# Tuning a nanobody against a Saprospira DUF7793 protein

The target is a DUF7793 domain-containing protein from Saprospira, possibly just one domain of it. The site is mostly loops, with a little strand and a short stretch of helix.

Target sequence: MAKEIQTEVGYLLQLGPNIAKEVYLVPEVKDIDMVKGHVQKGQEIFGAGGYCLSDIRKLKSISREVREYLKGHSTVIAAAILVNSGLSMMVGNLFIDISRPPYLARVFRKESAALKWLEEQGGILYSE

Starting nanobody: QVQLQESGGGLVQAGGSLRLSCAASGSISGIIQMGWYRQAPGKQRELVAVIFKEYTRYADSVKGRFTISRDNAKNTVYLQMDSLRPEDTAVYYCNAKDRDRGDGGYWGQGTQVTVSS

A model of the two together, with the target as the first chain:
Amino acid sequence: MAKEIQTEVGYLLQLGPNIAKEVYLVPEVKDIDMVKGHVQKGQEIFGAGGYCLSDIRKLKSISREVREYLKGHSTVIAAAILVNSGLSMMVGNLFIDISRPPYLARVFRKESAALKWLEEQGGILYSE
Amino acid sequence: QVQLQESGGGLVQAGGSLRLSCAASGSISGIIQMGWYRQAPGKQRELVAVIFKEYTRYADSVKGRFTISRDNAKNTVYLQMDSLRPEDTAVYYCNAKDRDRGDGGYWGQGTQVTVSS
């Protein structure tokens, strides 16, 4: 059963026992207070370790302070970052920097390709 | 530091069976997931099966023929390979993902499986 959890910046969705999707629906995240609840709920649902699909297609900017906060709270094994073009691609590069080296992070334009890649890295999607 | 020891590979005729074992030792408290990958000559390494808690997933090419299982008391995962085909010929690698490592985790040295027609 998929669980969609609303946050101040978007929502979280459990795609499998070790795969989370996070969706940012705001154009920018200026300070840590905007994202603390989002991060906290993600940690409660998924724990440490795992695979993440980050849908940032609507996100145009994040502050340096938010980047550092996310970097300090990231525990993923691999991340697929879903972008369109333009500003979300630039923010996608910042999300790669959030990951703890050395981890696998890759940018995708199609969700299906991102999910296939996460499965190749060891992610488990819920069946049908 | 985690060490992974594979065993059980060998030569078998098509239609036969093999059981691979991978024993994990060392600093294993951080391991959250184990699995099997394989690499045939000239091809990229591919996922065969993964086990995480009670959940499993298999590559489409092996569904219904291979079964991954785990003995937590022995810190060992198994891959039961039935109805083997020549295309299953590869080096099989055990992999263990650790919550505190952001890389591909730990890998065994590999064990050769050769399926003759």
């Amino acid at each position: 059963m998929a669980k969609e959890i609303q946050t101040e910046v978007g929502y979280l969705l459990q795609l499998g026992p070790n795969i989370a999707k996070e969706v940012y629906l705001v154009p920018e995240v200026k300070d840590i207070d905007m994202v603390k609840g989002h991060v906290q709920k993600g940690q409660e649902i998924f724990g440490a370790g795992g695979y993440c699909l980050s849908d940032i297609r609507k996100l145009k900017s994040i502050s340096r302070e938010v980047r550092e906060y996310l970097k300090g709270h990231s525990t993923v094994i691999a991340a697929a970052i879903l972008v369109n073009s333009g500003l979300s691609m630039m923010v996608g590069n910042l999300f790669i920097d959030i990951s703890r080296p050395p981890y696998l992070a890759r940018v995708f334009r199609k969700e299906s390709a991102a999910l296939k890649w996460l499965e190749e890295q060891g992610g488990i999607l819920y069946s049908e | 530091q985690v060490q992974l020891q594979e065993s059980g590979g060998g030569l078998v005729q098509a239609g036969g069976s093999l059981r691979l074992s991978c024993a994990a030792s060392g600093s294993i408290s951080g391991i959250i997931q184990m699995g099997w990958y394989r690499q045939a000559p000239g091809k990229q390494r591919e996922l065969v099966a993964v086990i995480f808690k009670e959940y499993t997933r298999y590559a489409d090419s092996v569904k219904g023929r291979f079964t991954i299982s785990r003995d937590n008391a022995k810190n060992t995962v198994y891959l039961q390979m039935d109805s083997l085909r020549p295309e299953d010929t590869a080096v099989y690698y055990c992999n263990a993902k650790d919550r505190d490592r952001g890389d591909g985790g730990y890998w065994g040295q590999g064990t050769q499986v050769t399926v003759s027609s």

Numbering is sequential along each chain and follows no antibody scheme. The nanobody's CDR1 meets target N18, G49, Y51 and G122, its CDR2 covers target P17, N18, E119 and I124, and its CDR3 rests against target I77.

All structures and binding effects here are computed, and none has been tested experimentally. Each mutant is built on and compared with the baseline, the best design so far.

## Y55M/R57G/G102L

Binder Y55 lies against target P17 and I124, while R57 touches target I124 and forms a salt bridge with E119. Binder G102 only grazes the target around I77 and Y103. Against the starting design, this mutant is predicted to bind far more weakly. It has no reliable pose, so blame is hard to assign, though glycine cannot keep the salt bridge.

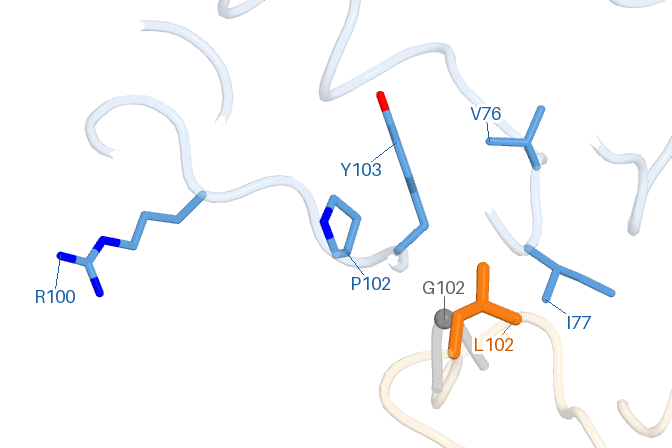
G102L near target V76, I77 and Y103, with the old side chain gray, the new one orange and target residues blue. In every panel, a dashed line is a polar contact in that particular model; the text counts only contacts that most of the models share.

## F52L/K97H/G102V

Binder F52 covers target P17 and N18, K97 leans on target I77, and G102 makes only glancing contact. The predicted effect is to weaken binding sharply. No convincing complex emerges, and losing either the ring or the lysine's reach could contribute.

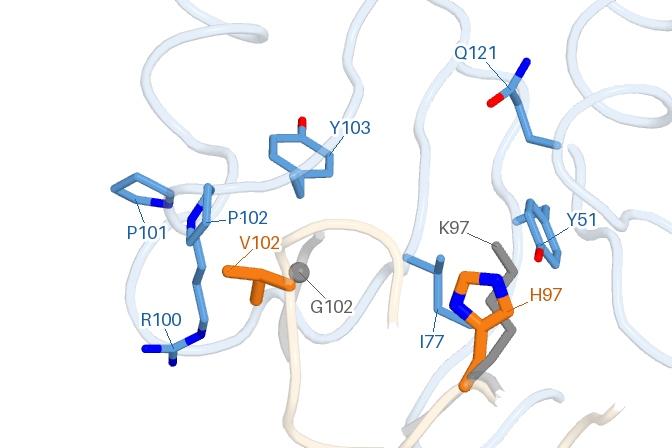
G102V and K97H overlaid on the baseline pose, near target Y51, I77 and Y103.

## Y55M

Here only binder Y55, which lies on target P17 and I124, changes. With Y55M, the modeled hold loosens greatly, and the pose becomes uncertain. A flexible methionine probably cannot replace a flat ring against proline. This substitution alone could account for the first mutant's result.

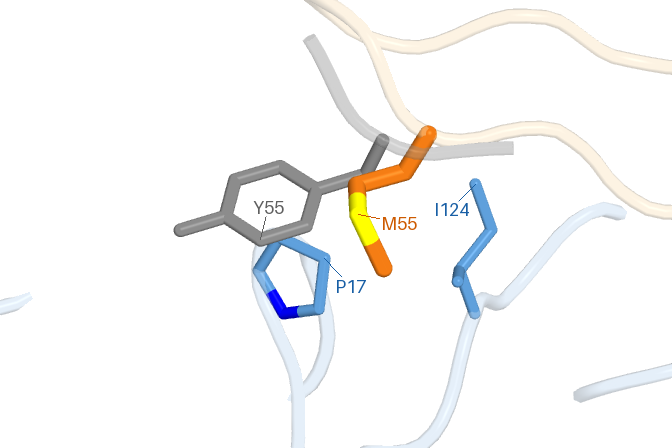
Y55M beside target P17 and I124.

## I28T/E54G/K97R

Binder I28 and E54 have no persistent target contact, whereas K97 touches target I77. The predicted advantage goes to the baseline by a wide margin, with no dependable placement for the mutant. Arginine keeps the charge, so shape may matter at 97, but the other substitutions could also disturb their loops.

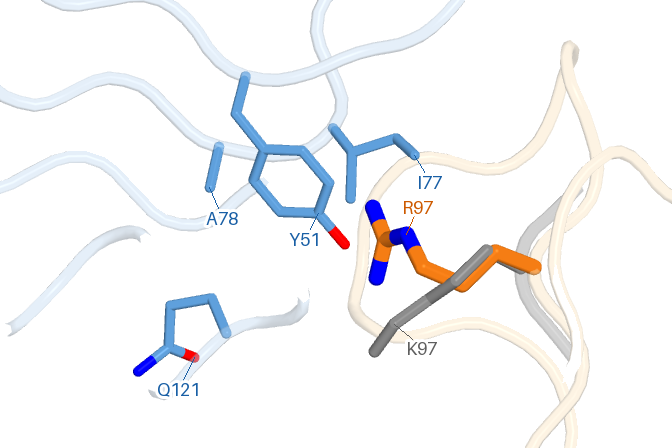
K97R overlaid on the baseline pose, near target Y51, I77 and Q121.

## V50I/Y55L/D103W

Binder V50 and Y55 share target I124, and Y55 also meets target P17. Binder D103 brushes target I77, P102 and Y103. These substitutions greatly weaken predicted binding and leave the pose unresolved. Removing the ring at 55 is a plausible cause, given Y55M, though the added bulk elsewhere may contribute.

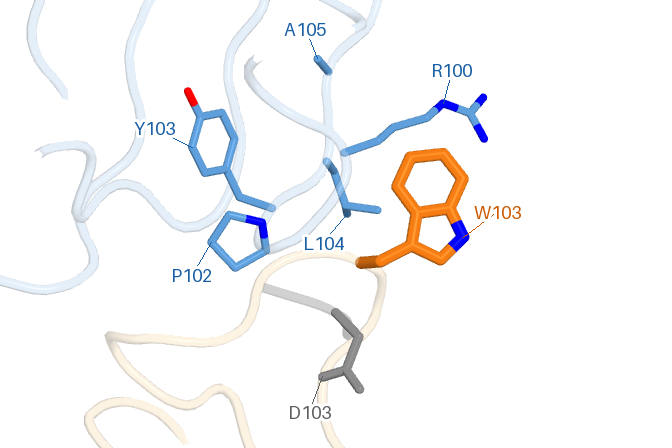
D103W near target P102, Y103 and L104.

## G102R

Binder G102, with no side chain, skims target V76, I77, R100, Y103 and L104. With G102R, the predicted hold tightens, and this mutant becomes the baseline. The arginine hydrogen-bonds to the backbone of target S74, and binder L47 gains contact with target E120. A long side chain tipped with hydrogen-bond donors probably suits the exposed carbonyls of this target loop.

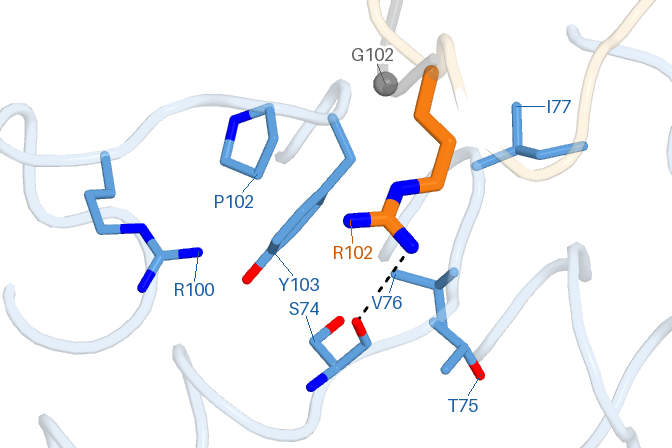
G102R beside target S74, T75, V76 and I77.

## Y55W/T56P/R102N

Binder Y55 contacts target P17 and I124, T56 grazes that isoleucine, and R102 bonds to the target's S74 backbone. The computed comparison strongly favors the baseline. W55 keeps the tyrosine's partners, and N102 keeps the S74 bond while touching target T75 and Y103, but P56 has no stable contact and the pose shifts. The contacts explain little here; proline may distort CDR2, or asparagine may be too short to preserve the original placement.

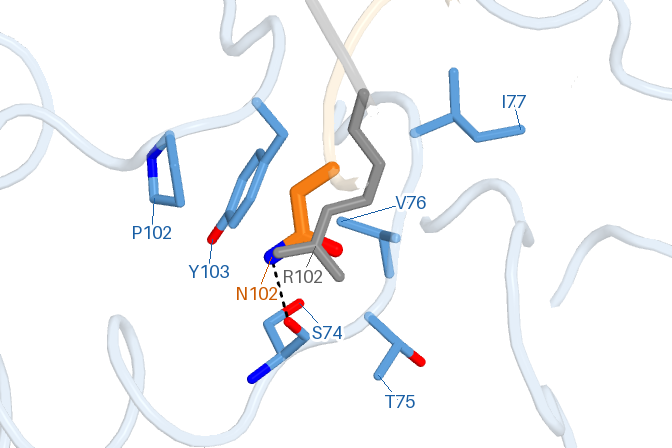
R102N beside target S74, T75 and Y103.

## F52D/R57S/K97S

This mutant replaces binder F52 on target P17 and N18, R57 on target E119 and I124, and K97 on target I77. The expected effect is much weaker binding, and no clear pose is found. Short polar side chains presumably give up both the packing and the salt bridge.

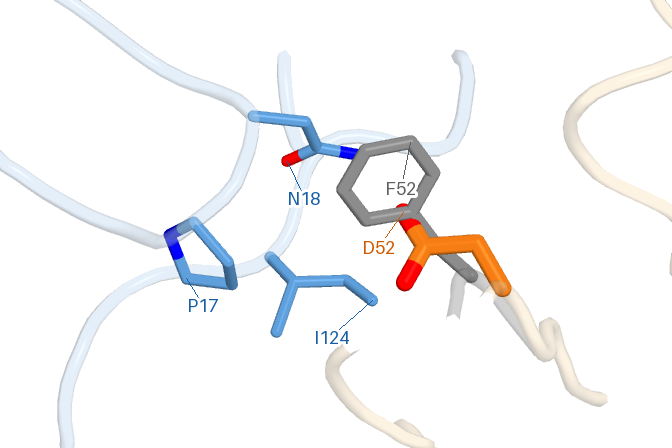
F52D overlaid on the baseline pose, near target P17, N18 and I124.

## F52L/R57F/K97A

The same binder positions, facing target P17/N18, E119/I124 and I77 respectively, now become nonpolar. The modeled grip loosens severely, again without a trustworthy pose. Hydrophobicity alone seems insufficient, and phenylalanine cannot form a salt bridge with target E119, but the individual costs cannot be separated.

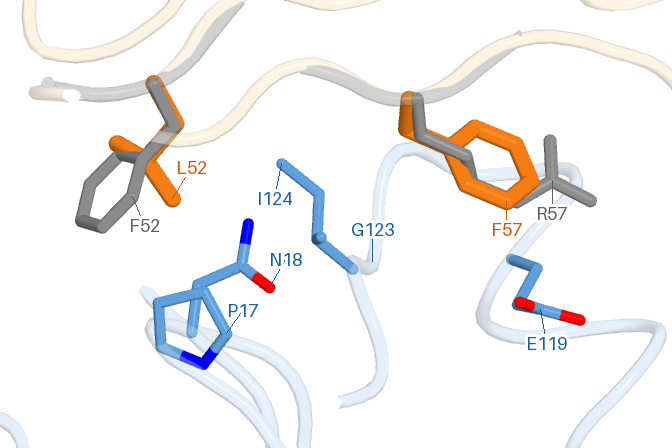
R57F and F52L overlaid on the baseline pose, near target P17, N18, E119 and I124.

## I32V/F52Y/R99M

Binder I32 sits against target G49, F52 against target P17 and N18, and R99 against target A48. The predicted advantage goes to the mutant, and all three substitutions carry forward.

V32 and Y52 keep the same partners, while M99 touches target T75 as well as A48. Binder Q33 now presses against target G122 but loses its bond to N18. The hydrogen bond from binder framework residue Y37 moves from the backbone of target Q121 to that of E120, and binder Y55 leaves target I124. Methionine may suit the small, uncharged target side chains better than arginine does, although no substitution is isolated.

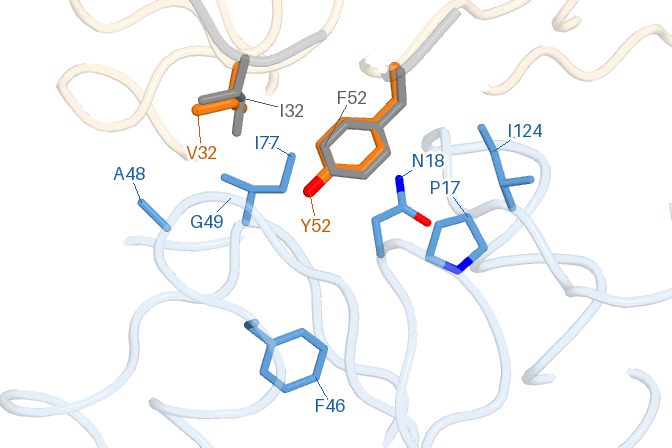
F52Y and I32V near target P17, N18, A48 and G49.

## Y55W/T56R/R57K

Binder Y55 now rests on target P17, T56 brushes target I124, and R57 contacts that isoleucine while pairing with target E119. Together the substitutions strengthen predicted binding, giving a new baseline. W55 spans target P17 and Y126, K57 retains the salt bridge and the I124 contact, and R56 finds no regular partner. The larger ring may supply the gain. Tryptophan is at least tolerated here, which points toward T56P or R102N as the problem in the earlier Y55W mutant.

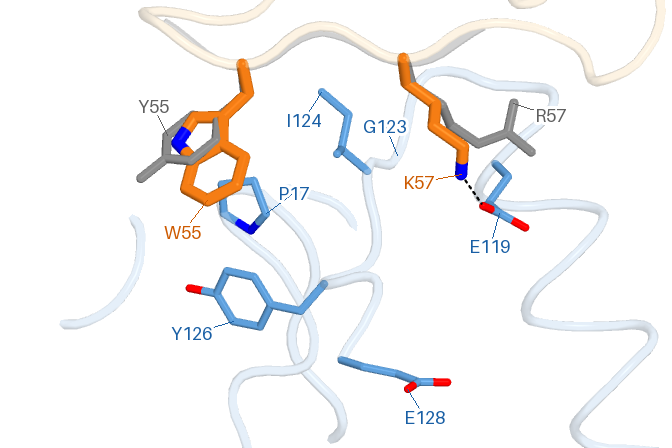
R57K and Y55W near target P17, E119, I124 and Y126.

## R102V

In this baseline, binder R102 hydrogen-bonds to the backbone of target S74 and V76 and lies along target I77, P102 and Y103. With R102V, the computed hold loosens greatly. Valine keeps only target P102 and Y103, and binder M99 loses target T75. Renewed contacts from binder Q33 to target N18 and from binder position 55 to target I124 do not compensate. This single substitution suggests that arginine's reach and hydrogen bonding matter.

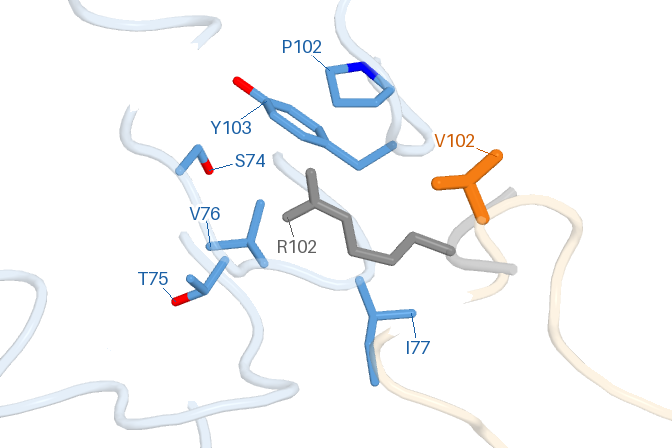
R102V beside target S74, V76, P102 and Y103.

## Y52E/R102Y/G104H

Binder Y52 covers target P17 and N18, R102 engages the target loop from S74 to I77, and G104 just reaches target L104. The baseline comes out far ahead in predicted binding, and the mutant cannot be placed with confidence. Losing the arginine is a likely contributor, as is trading the ring at 52 for a charge.

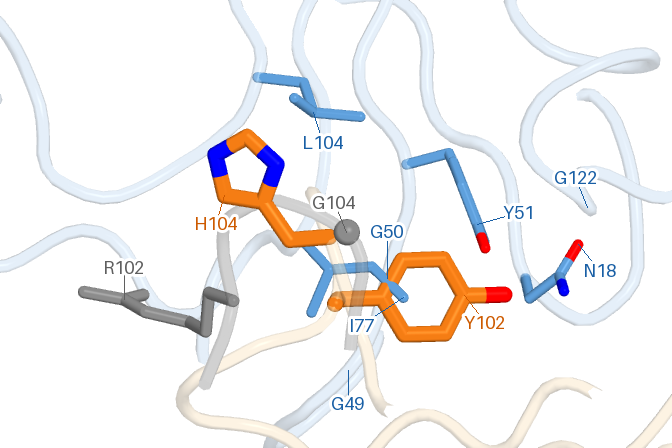
R102Y and G104H overlaid on the baseline pose, near target Y51, I77 and L104.

## Y52F/R102M/G104S

The changes again fall on binder Y52 over target P17 and N18, R102 at the target's S74 and V76 backbone, and G104 near target L104. Their modeled effect is to weaken binding greatly. F52 keeps the ring's contacts, but M102 touches only target T75, which binder M99 loses, and S104 has no lasting contact. Phenylalanine served at 52 in earlier baselines, so suspicion falls mainly on methionine's inability to reproduce the arginine's hydrogen bonds.

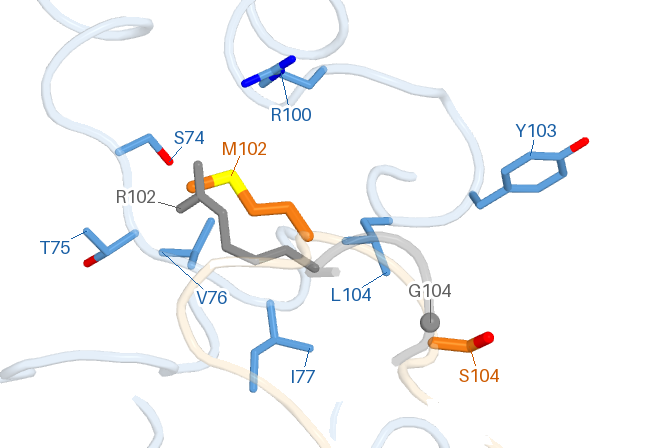
R102M and G104S near target S74, T75, V76 and L104.

## Y52R

Only binder Y52, lying over target P17 and N18, is replaced. With Y52R, the predicted hold slackens drastically, and no credible pose remains. This patch probably prefers an uncharged aromatic face, consistent with the mutants that carried leucine, aspartate or glutamate here.

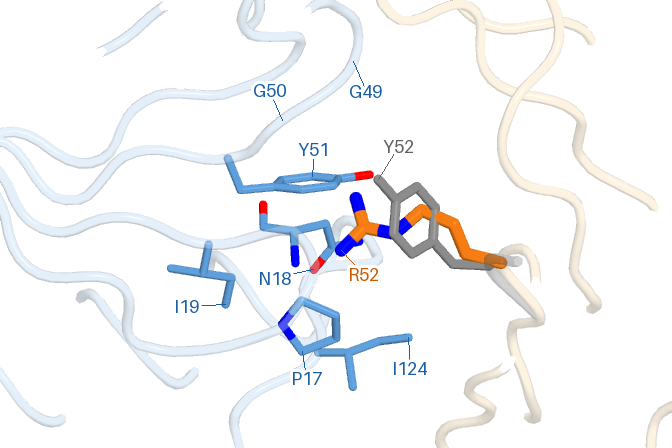
Y52R overlaid on the baseline pose, near target P17, N18 and Y51.

## V50L/M99W/D103R

Binder V50 contacts target I124, M99 spans target A48 and T75, and D103 skims target P102, Y103 and L104. In predicted binding, the advantage stays with the baseline. L50 adds target G122, W99 keeps only target A48, and R103 has no consistent partner. Despite some new packing elsewhere, binder V32 leaves target G49 and binder R102 loses its bonds to the target backbone. The extra bulk may nudge the loops out of position.

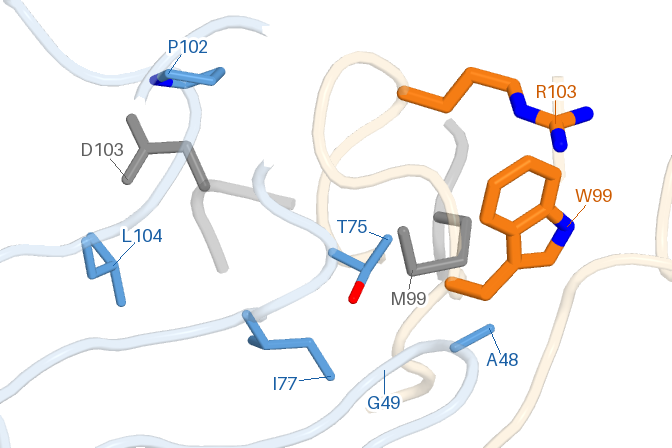
M99W and D103R near target A48, T75, P102 and L104.

## V32F/V50G/G104S

Binder V32 meets target G49, V50 meets target I124, and G104 grazes target L104. The substitutions are predicted to weaken binding. F32 reaches target I77 as well as G49, while binder K97 leaves I77 and bonds to the target's Q121 backbone. G50 and S104 make no sustained contact, though binder W55 picks up target I124. The phenylalanine may displace the lysine, and glycine probably leaves a gap at 50.

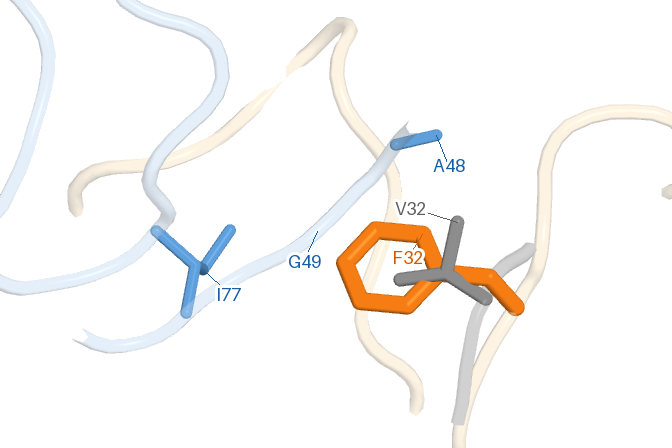
V32F beside target A48, G49 and I77.

## V50A/W55Y/D103N

Binder V50 touches target I124, W55 bridges target P17 and Y126, and D103 lightly contacts target P102 through L104. With these changes, the expected hold loosens greatly. A50 loses target I124, Y55 keeps only target P17, and N103 remains peripheral. Binder Q33 also loses its bond to target Y51, and binder R102 lets go of target V76 and I77. Smaller CDR2 side chains may unsettle the wider interface, though their separate effects are unknown.

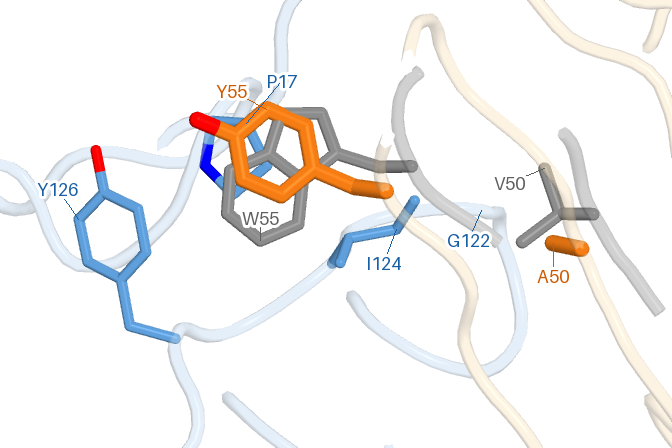
W55Y and V50A near target P17, I124 and Y126.

## The resulting design: I32V/F52Y/Y55W/T56R/R57K/R99M/G102R

The best design combines G102R, I32V/F52Y/R99M and Y55W/T56R/R57K. It is predicted to bind far better than the starting nanobody, and its interface is modeled with confidence.

Final sequence: QVQLQESGGGLVQAGGSLRLSCAASGSISGIVQMGWYRQAPGKQRELVAVIYKEWRKYADSVKGRFTISRDNAKNTVYLQMDSLRPEDTAVYYCNAKDMDRRDGGYWGQGTQVTVSS

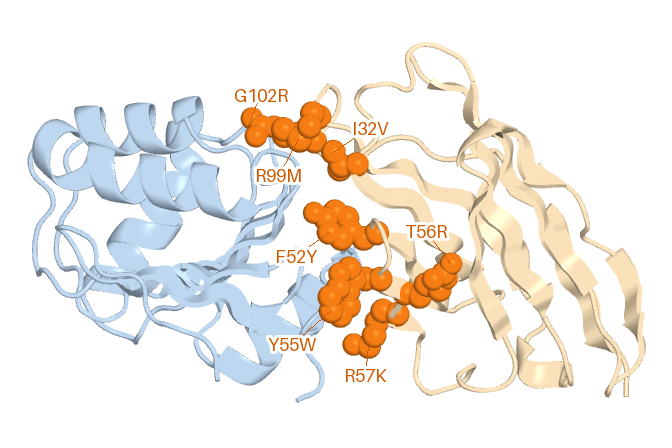
The final complex, with the target pale blue, the binder pale orange and side chains that differ from the start as orange spheres.

## What this target wants from a binder

The predictions favor aromatic rings at binder positions 52 and 55, around target P17, and arginine at 102, reaching the backbone of target S74 and V76. Single substitutions support each of these preferences. The best combination has tyrosine at 52 and tryptophan at 55, which extends to target Y126.

Evidence for the rest comes from combined substitutions and is less direct. The models favor lysine or arginine at 57 opposite target E119, valine at 50 against target I124, and lysine at 97 along target I77. Valine at 32 and methionine at 99 suit the target surface around A48, G49 and T75. Binder Q33 and Y37 supply hydrogen bonds but are never varied.

The predictions argue against charge at 52, nonaromatic residues at 55 and replacing the arginine at 102. More tentatively, they disfavor resizing 50, proline at 56 and bulky rings at 32 or 99. A new contact is a poor bargain in these models when it comes at the cost of the CDR2 packing or the arginine's hold on the target backbone.